The target was a DUF6916 domain-containing protein from Pseudomonadota, possibly a single domain of it, and the binder was a 123-residue nanobody.

Target sequence: MSAIPTHAELTESLGGLFTLTSQQGTAVQARLIGAPAGVPMDDDYVCYHALFELPLGVQLPQDNYRVDAPDGRAWMLFATPTRPQKNGAATLCIVIHTVKPAAQQPVESPQ

Starting nanobody: QLQLVESGGGLVQAGGSLRLSCTASGFADIMGWFRQGPGKEREFVASIFSNGRTTYYADSVKGRFTISRDNAKNTLYLQMNSLKSEDTAVYYCAAMEFTAAVNLTSPGQYSYWGKGTRVTVSS

Predicted complex (target, then binder):
Amino acid sequence: MSAIPTHAELTESLGGLFTLTSQQGTAVQARLIGAPAGVPMDDDYVCYHALFELPLGVQLPQDNYRVDAPDGRAWMLFATPTRPQKNGAATLCIVIHTVKPAAQQPVESPQ
Amino acid sequence: QLQLVESGGGLVQAGGSLRLSCTASGFADIMGWFRQGPGKEREFVASIFSNGRTTYYADSVKGRFTISRDNAKNTLYLQMNSLKSEDTAVYYCAAMEFTAAVNLTSPGQYSYWGKGTRVTVSS
């Protein structure tokens, strides 16, 4: 199990139903409705989001969640409530900001 | 009415292993195990969703117990390894529908229950 999903993995799963499970045992079915690119701190980083729509009438607090994709991949990710949908559905957003996957760049250069 | 029947309980030495089974009369979205030890309230052990992969465990059993299900047979399993005396309890199979949001650890969320199977761990 990788520490974070890639942007491609999220894009492939758009519209899919994920299960978000809190550390206290609350489980919610949430639809991945967006995976927009964000602004990275510099050229060595990527930033992207995972935006989840919750069922009507369901709200979840800011917390770490186990996020299970429909294909069986799973991650522990920090999620924060954001602007609700027009129909009133609550949302959660996960911001992923990480070093670019081009690990061939010599991160060991400044030895 | 969903019927749940547990089996596989018994006496086992500390450090040993035991596998519990629960046969359901039909499909359930979420199935789980609860247990009730002597003088204690019924407590959550583990749950598994219909996809057979999404699982949740109580902290006290993580790494020692493995929940699984066979949807073709409507059967739930609990593989219990590295058993301790504090695992001594009556183990109950439980099931519920997965609506929009559920609390996996609350017994009141589960609509269907078995009669339980007794596990005794001796030192």

The site comprised the target's strands and connecting turn from Thr19 to Gln29, loop residues Pro55 and Val58, and a stretch from Arg66 to Gly72. Numbering is sequential along each chain and follows no antibody scheme. None of these binders was made or assayed; all structures and outcomes were computed.

Each mutant was built from and compared with the parent sequence, meaning the best design so far, and was carried forward only if it improved on it.

## Mutant 1

Phenylalanine in place of Ala101 left predicted target engagement comparable to the parent sequence. Alanine had touched target Val58, and the ring also reached Thr26 and Val28. There seemed to be room here, but filling it brought no clear gain.

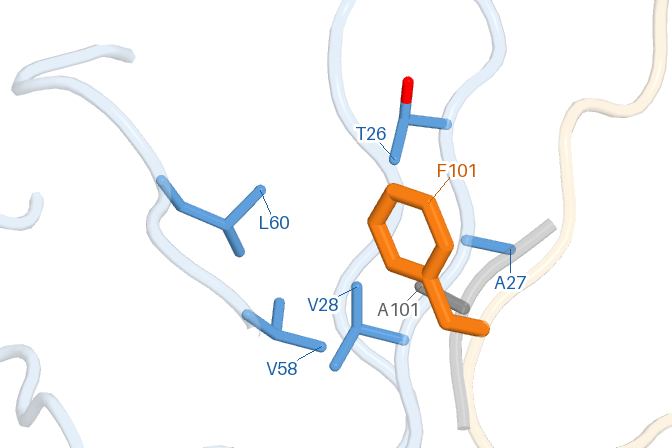
Phenylalanine (new side chain, orange) in place of Ala101 (old side chain, gray), with target Thr26, Val28 and Val58 in blue. Only one of the repeated predictions is pictured each time, with dashes for its possible hydrogen bonds; some don't hold up in repeat predictions, and the text doesn't count them.

## Mutant 2

With tyrosine in place of Val102, the nanobody was predicted to bind far more loosely. Valine had formed a backbone-to-backbone hydrogen bond with target Ala27, whereas the mutant could not be placed reliably. A bulky ring may have disturbed this strand-like pairing.

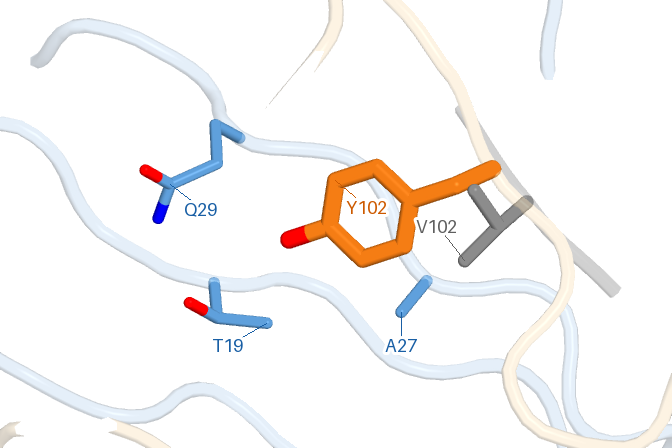
Tyrosine in place of Val102, with target Thr19, Ala27 and Gln29.

## Mutant 3

Proline in place of Ala101 decreased computed affinity, although it kept the contact with target Val58 and added Val28. Proline restricts the backbone and lacks an amide hydrogen, which may have been awkward between two binder residues that paired with the target's backbone.

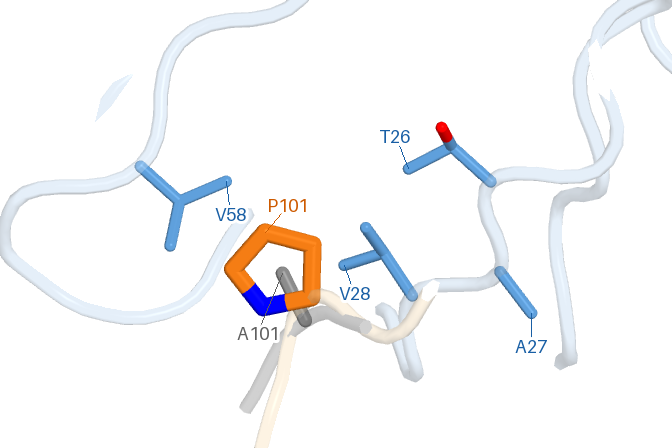
Proline in place of Ala101, with target Thr26, Val28 and Val58.

## Mutant 4

The mutant with glutamine in place of Thr105 probably bound less strongly than the parent sequence, as modelled. Threonine had only grazed target Gln24 and Gly25, while glutamine rested against Gly25. The closer contact did not explain the likely loss.

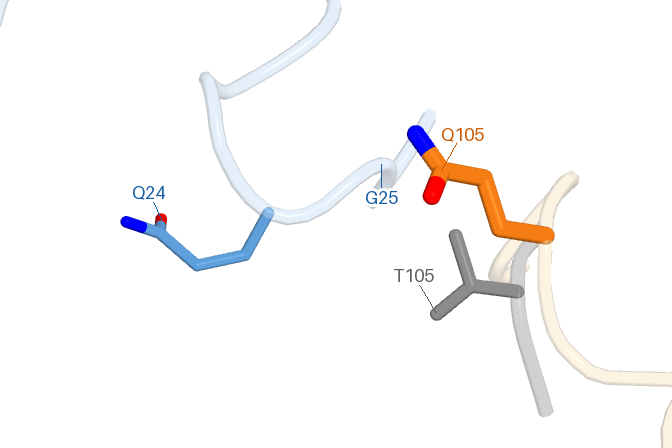
Glutamine in place of Thr105, with target Gln24 and Gly25.

## Mutant 5

Glutamine in place of Tyr56 and aspartate in place of Val102 greatly reduced predicted engagement. Tyrosine had lain against target Thr21 and Gly25 and hydrogen-bonded to the backbone of Gln23 and Gly25, while valine had paired with Ala27. No dependable binding pose emerged, and the two mutations' effects could not be separated.

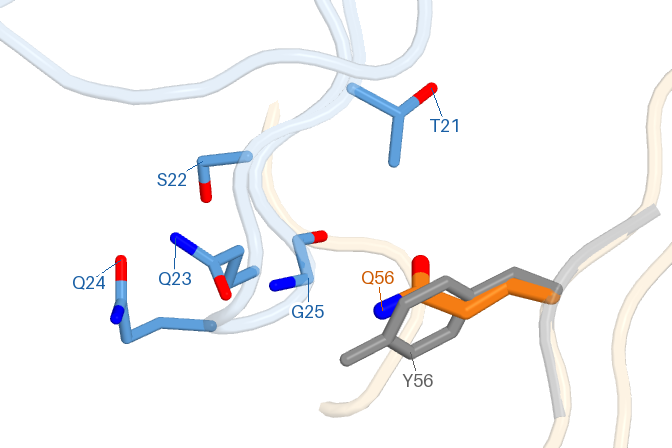
Glutamine in place of Tyr56, overlaid on the parent's pose, with target Thr21 through Gly25.

## Mutant 6

With serine in place of Thr54 and tyrosine in place of Phe98, modelled binding was looser. Threonine had leaned on target Asp68, which serine only brushed. Tyrosine kept phenylalanine's contacts with target Val28 and Gln29 and hydrogen-bonded to the Gln29 backbone, but lost Ala27. Either loss of packing could have mattered.

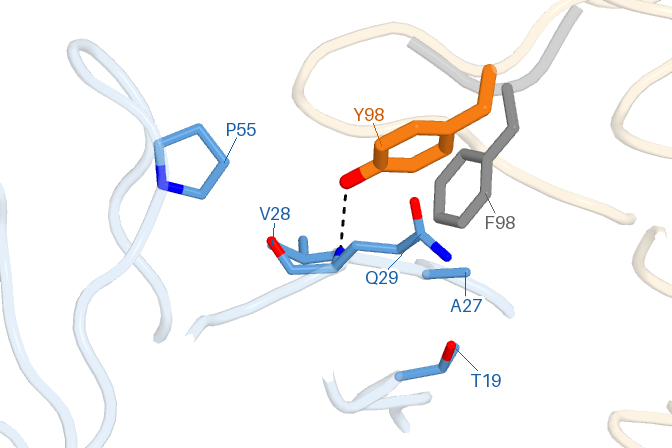
Tyrosine in place of Phe98, with target Ala27, Val28 and Gln29.

## Mutant 7

Asparagine in place of Arg53, together with tyrosine in place of Val102, sharply decreased predicted affinity. Arginine had hydrogen-bonded to the backbone of target Pro70 and touched Gly72, but the mutant's placement was too uncertain to assign contacts. Tyr102 alone had done similar damage, so the asparagine's effect remained unknown.

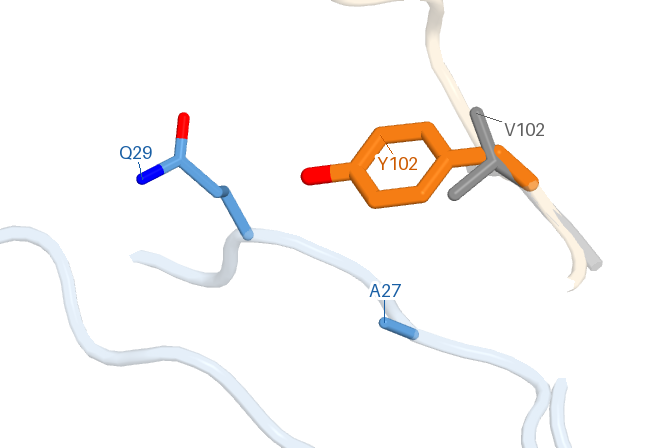
Tyrosine in place of Val102, with target Ala27 and Gln29.

## Mutant 8

The mutant with arginine in place of Tyr56 and tryptophan in place of Phe98 was expected to bind less strongly than the parent sequence. Arginine retained the hydrogen bond to target Gln23 but lost the one to Gly25, along with the Thr21 contact. Tryptophan covered target Ala27 through Gln29, as phenylalanine had. Either mutation could have contributed.

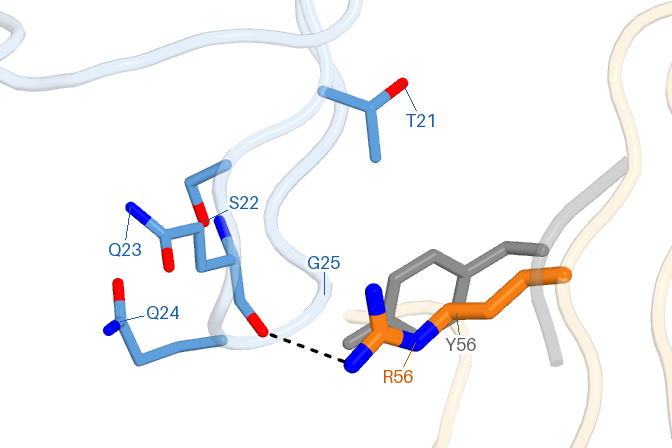
Arginine in place of Tyr56, with target Thr21 through Gly25.

## Mutant 9

Valine in place of Phe98 and serine in place of Thr105 greatly reduced computed engagement. Valine made no lasting contact where the ring had spanned target Ala27 through Gln29, and serine remained peripheral, near target Gln24. Loss of the ring seemed the likelier cause, though it was not isolated.

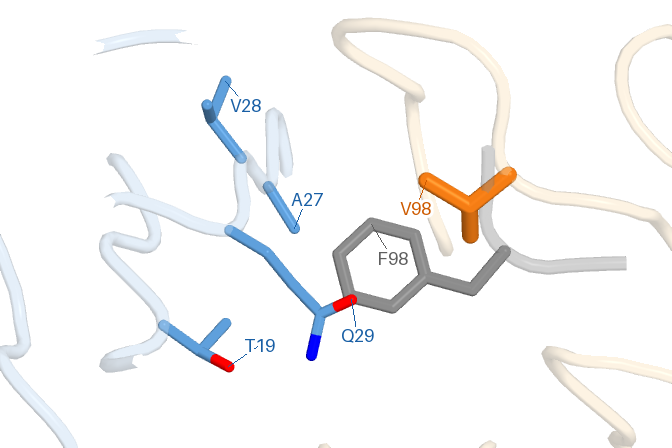
Valine in place of Phe98, with target Thr19 and Ala27 through Gln29.

## Mutant 10

With arginine in place of Thr54 and serine in place of Tyr56, the nanobody was predicted to bind more loosely. Arginine kept the contact with target Asp68 and hydrogen-bonded to Thr19, and binder Thr99 gained a hydrogen bond to target Gln29. However, serine lost tyrosine's hold on the turn, and binder Phe49 and Arg53 lost packing. These losses apparently outweighed the new bonds.

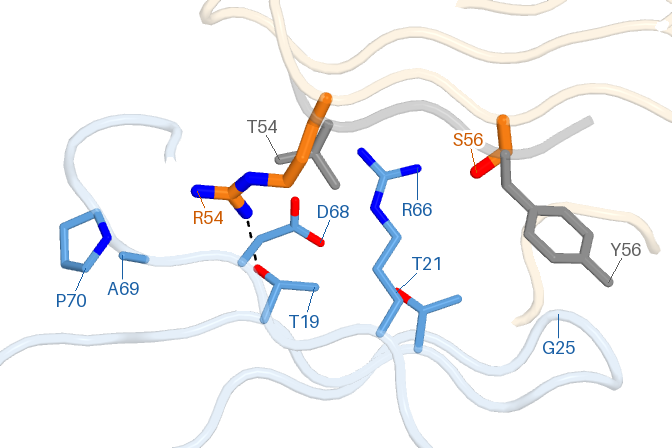
Arginine in place of Thr54 and serine in place of Tyr56, with target Thr19, Thr21, Gly25 and Asp68.

## Mutant 11

Tryptophan in place of Phe98, this time alone, decreased modelled affinity. It preserved the packing on target Ala27 through Gln29 and added a hydrogen bond to Gln29, so the contacts offered no explanation. This mutation could by itself have accounted for mutant 8.

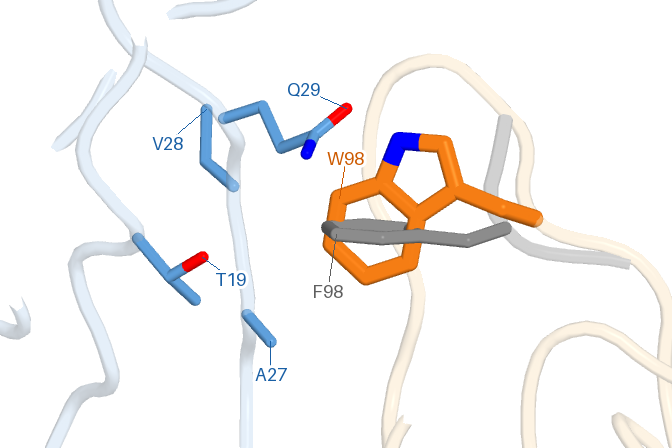
Tryptophan in place of Phe98, with target Thr19 and Ala27 through Gln29.

## Mutant 12

The mutant with tyrosine in place of Ala100 was predicted to bind about as strongly as the parent sequence. Both residues paired with the backbone of target Gln29 and touched Pro55, suggesting that the ring added little. The starting nanobody remained the parent sequence.

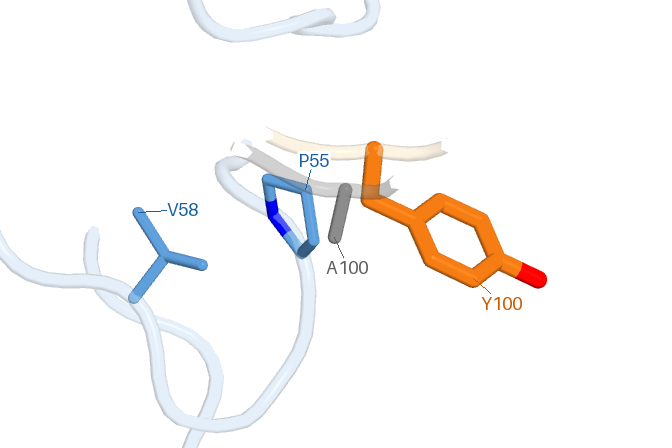
Tyrosine in place of Ala100, with target Pro55 and Val58.

## Mutant 13

Phenylalanine in place of Val102 greatly reduced predicted engagement. The backbone bond to target Ala27 survived, and phenylalanine added packing there. Meanwhile, binder Phe49 lost target Ala27, and binder Tyr56 traded packing on target Gly25 for new interactions with Thr21 and Arg66. The ring may have shifted how the nanobody sat, consistent with the result for tyrosine.

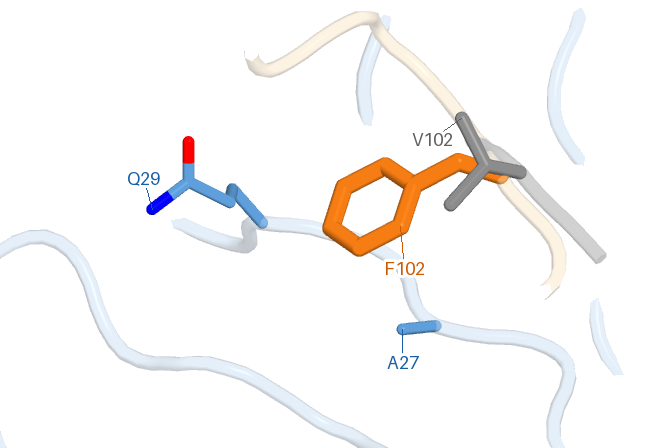
Phenylalanine in place of Val102, with target Ala27 and Gln29.

## Mutant 14

With valine in place of Phe49, the nanobody was predicted to bind more tightly. Phenylalanine had rested on target Thr19 and Ala27, whereas valine had no persistent contact. Binder Tyr56 gained target Gln24, and binder Thr54 went from packing against target Asp68 to hydrogen-bonding with it. Removing the ring may have let its neighbours settle, since binder Thr54 and Phe98 now both reached target Thr19. This mutant became the parent sequence.

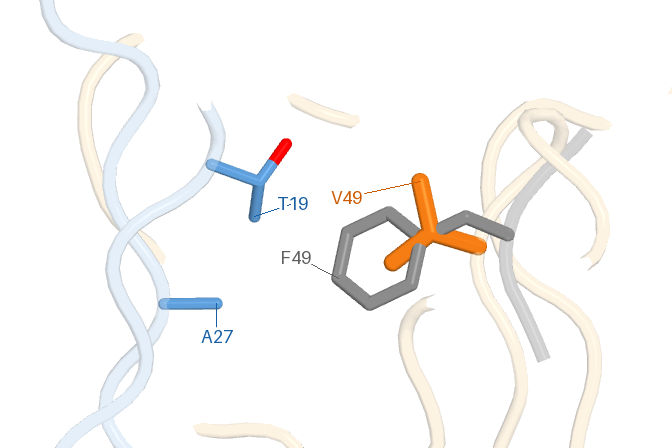
Valine in place of Phe49, with target Thr19 and Ala27.

## Mutant 15

Arginine in place of Tyr56 and serine in place of Phe98 sharply decreased computed affinity relative to the Val49 parent sequence. Tyrosine had held target Gln23 through Gly25, and phenylalanine had covered Thr19 and Ala27 through Gln29. No trustworthy pose was found, plausibly because both aromatic anchors had gone at once.

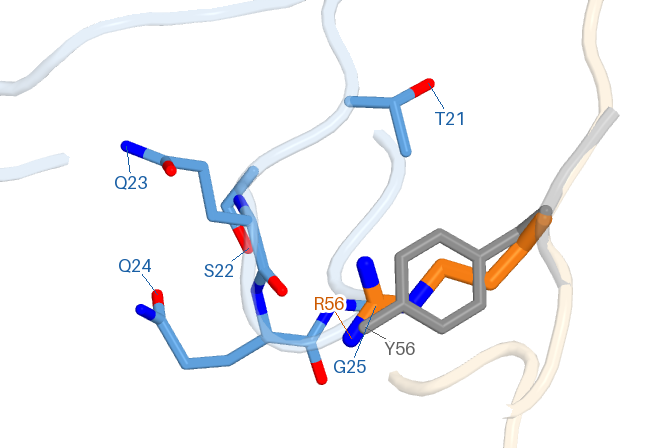
Arginine in place of Tyr56, overlaid on the parent's pose, with target Thr21 through Gly25.

## Mutant 16

The mutant with aspartate in place of Arg53 and lysine in place of Thr54 was expected to bind far less strongly. Aspartate kept none of arginine's interactions with target Arg66, Ala69, Pro70 and Gly72. Lysine touched target Asp68 and Gly72 but, despite its complementary charge, lacked threonine's hydrogen bond to Asp68. Binder Tyr56 also exchanged target Gln23 and Gln24 for Thr21. The disruption seemed widespread and could not be assigned to one mutation.

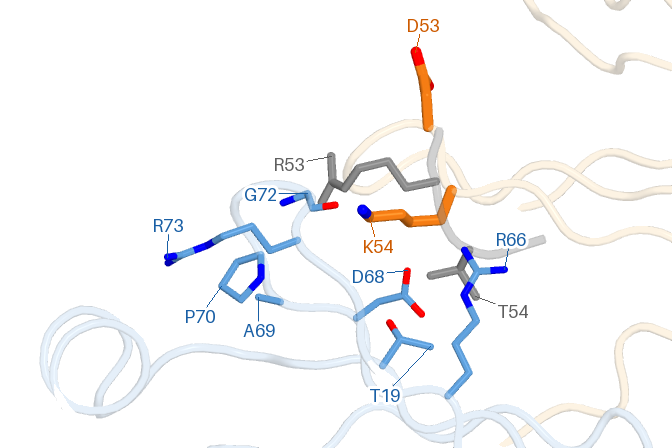
Aspartate in place of Arg53 and lysine in place of Thr54, with target Arg66, Asp68, Pro70 and Gly72.

## Mutant 17

Glycine in place of Ala100 and aspartate in place of Asn103 improved predicted engagement. Glycine only skimmed target Pro55, where alanine had packed, but binder Ala101 gained contact with target Val28. Aspartate, like asparagine, scarcely met target Gln24 through Thr26. Either glycine's flexibility or the new charge might have helped the loop settle. Both mutations joined Val49 in the parent sequence.

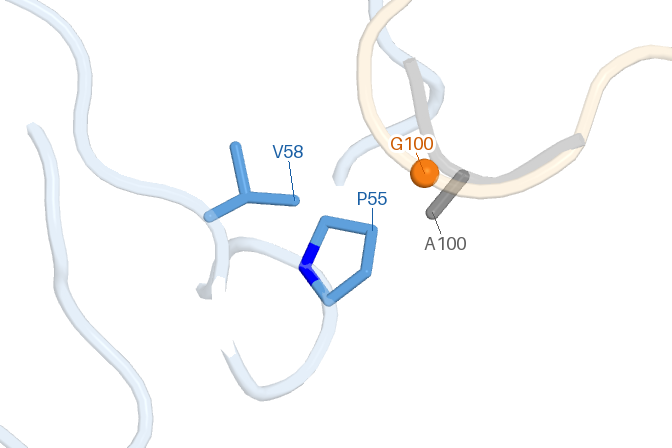
Glycine in place of Ala100, with target Pro55 and Val58.

## Mutant 18

With isoleucine in place of Phe98, modelled binding was far looser. Of the ring's contacts with target Thr19, Ala27, Val28 and Gln29, only Gln29 remained. Hydrophobicity alone appeared insufficient, perhaps because a branched side chain could not spread across the strands as a flat ring did.

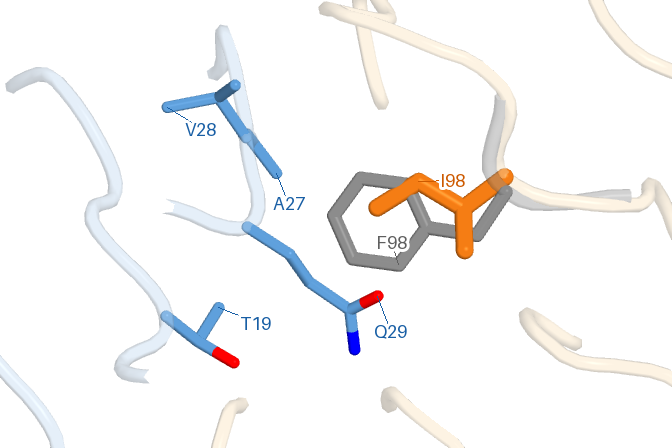
Isoleucine in place of Phe98, with target Thr19 and Ala27 through Gln29.

## Mutant 19

Asparagine in place of Tyr56 decreased predicted affinity. Tyrosine had lain along target Gln23 through Gly25 and hydrogen-bonded to the Gln23 backbone, while asparagine merely grazed Gly25. Although able to form hydrogen bonds, it was probably too short to hold the turn.

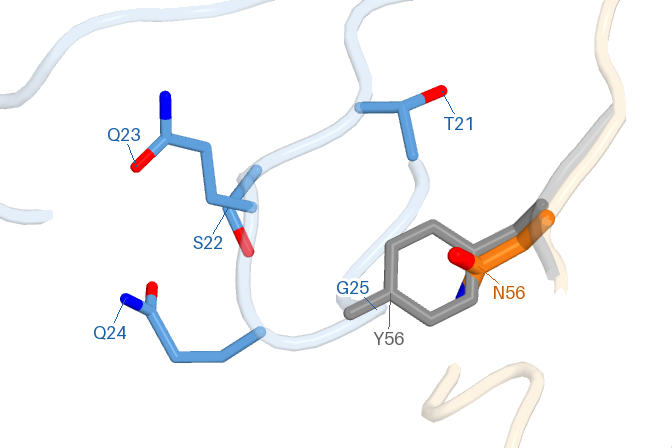
Asparagine in place of Tyr56, with target Thr21 through Gly25.

## The resulting design

The best design was mutant 17, carrying valine in place of Phe49, glycine in place of Ala100 and aspartate in place of Asn103. It was predicted to bind far better than the starting nanobody, and its interface was modelled with confidence.

Final sequence: QLQLVESGGGLVQAGGSLRLSCTASGFADIMGWFRQGPGKEREFVASIVSNGRTTYYADSVKGRFTISRDNAKNTLYLQMNSLKSEDTAVYYCAAMEFTGAVDLTSPGQYSYWGKGTRVTVSS

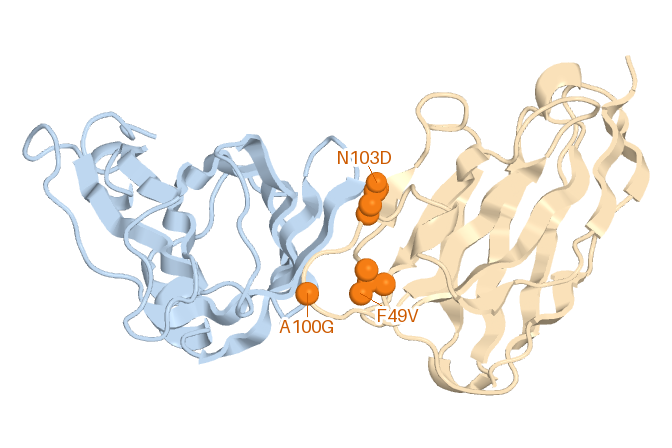
The whole final complex, with the target in pale blue, the binder in pale orange and the side chains that differ from the start as orange spheres.

## What the predictions favored

The predictions favored a binder loop paired with the target's backbone, through binder Val102 at target Ala27 and binder Leu104 at target Gly25. Compact, strand-favoring valine suited position 102. Binder position 98 did best with phenylalanine across target Thr19 and Ala27 through Gln29, and position 56 with tyrosine, which offered the turn both packing and hydrogen bonding. Binder Arg53 and Thr54 supplied polar contacts around target Arg66 to Gly72, though neither was mutated alone.

Around these binder anchors, smaller residues were often enough. Valine was preferred to phenylalanine at 49, alanine sufficed at 101, and Gly100 with Asp103 was favored as a pair.

The predictions argued against aromatic rings at 102, proline at 101, branched residues or tryptophan at 98, and short polar residues at 56. Extra contacts did not reliably improve predicted binding, particularly when they came at the expense of the existing anchors.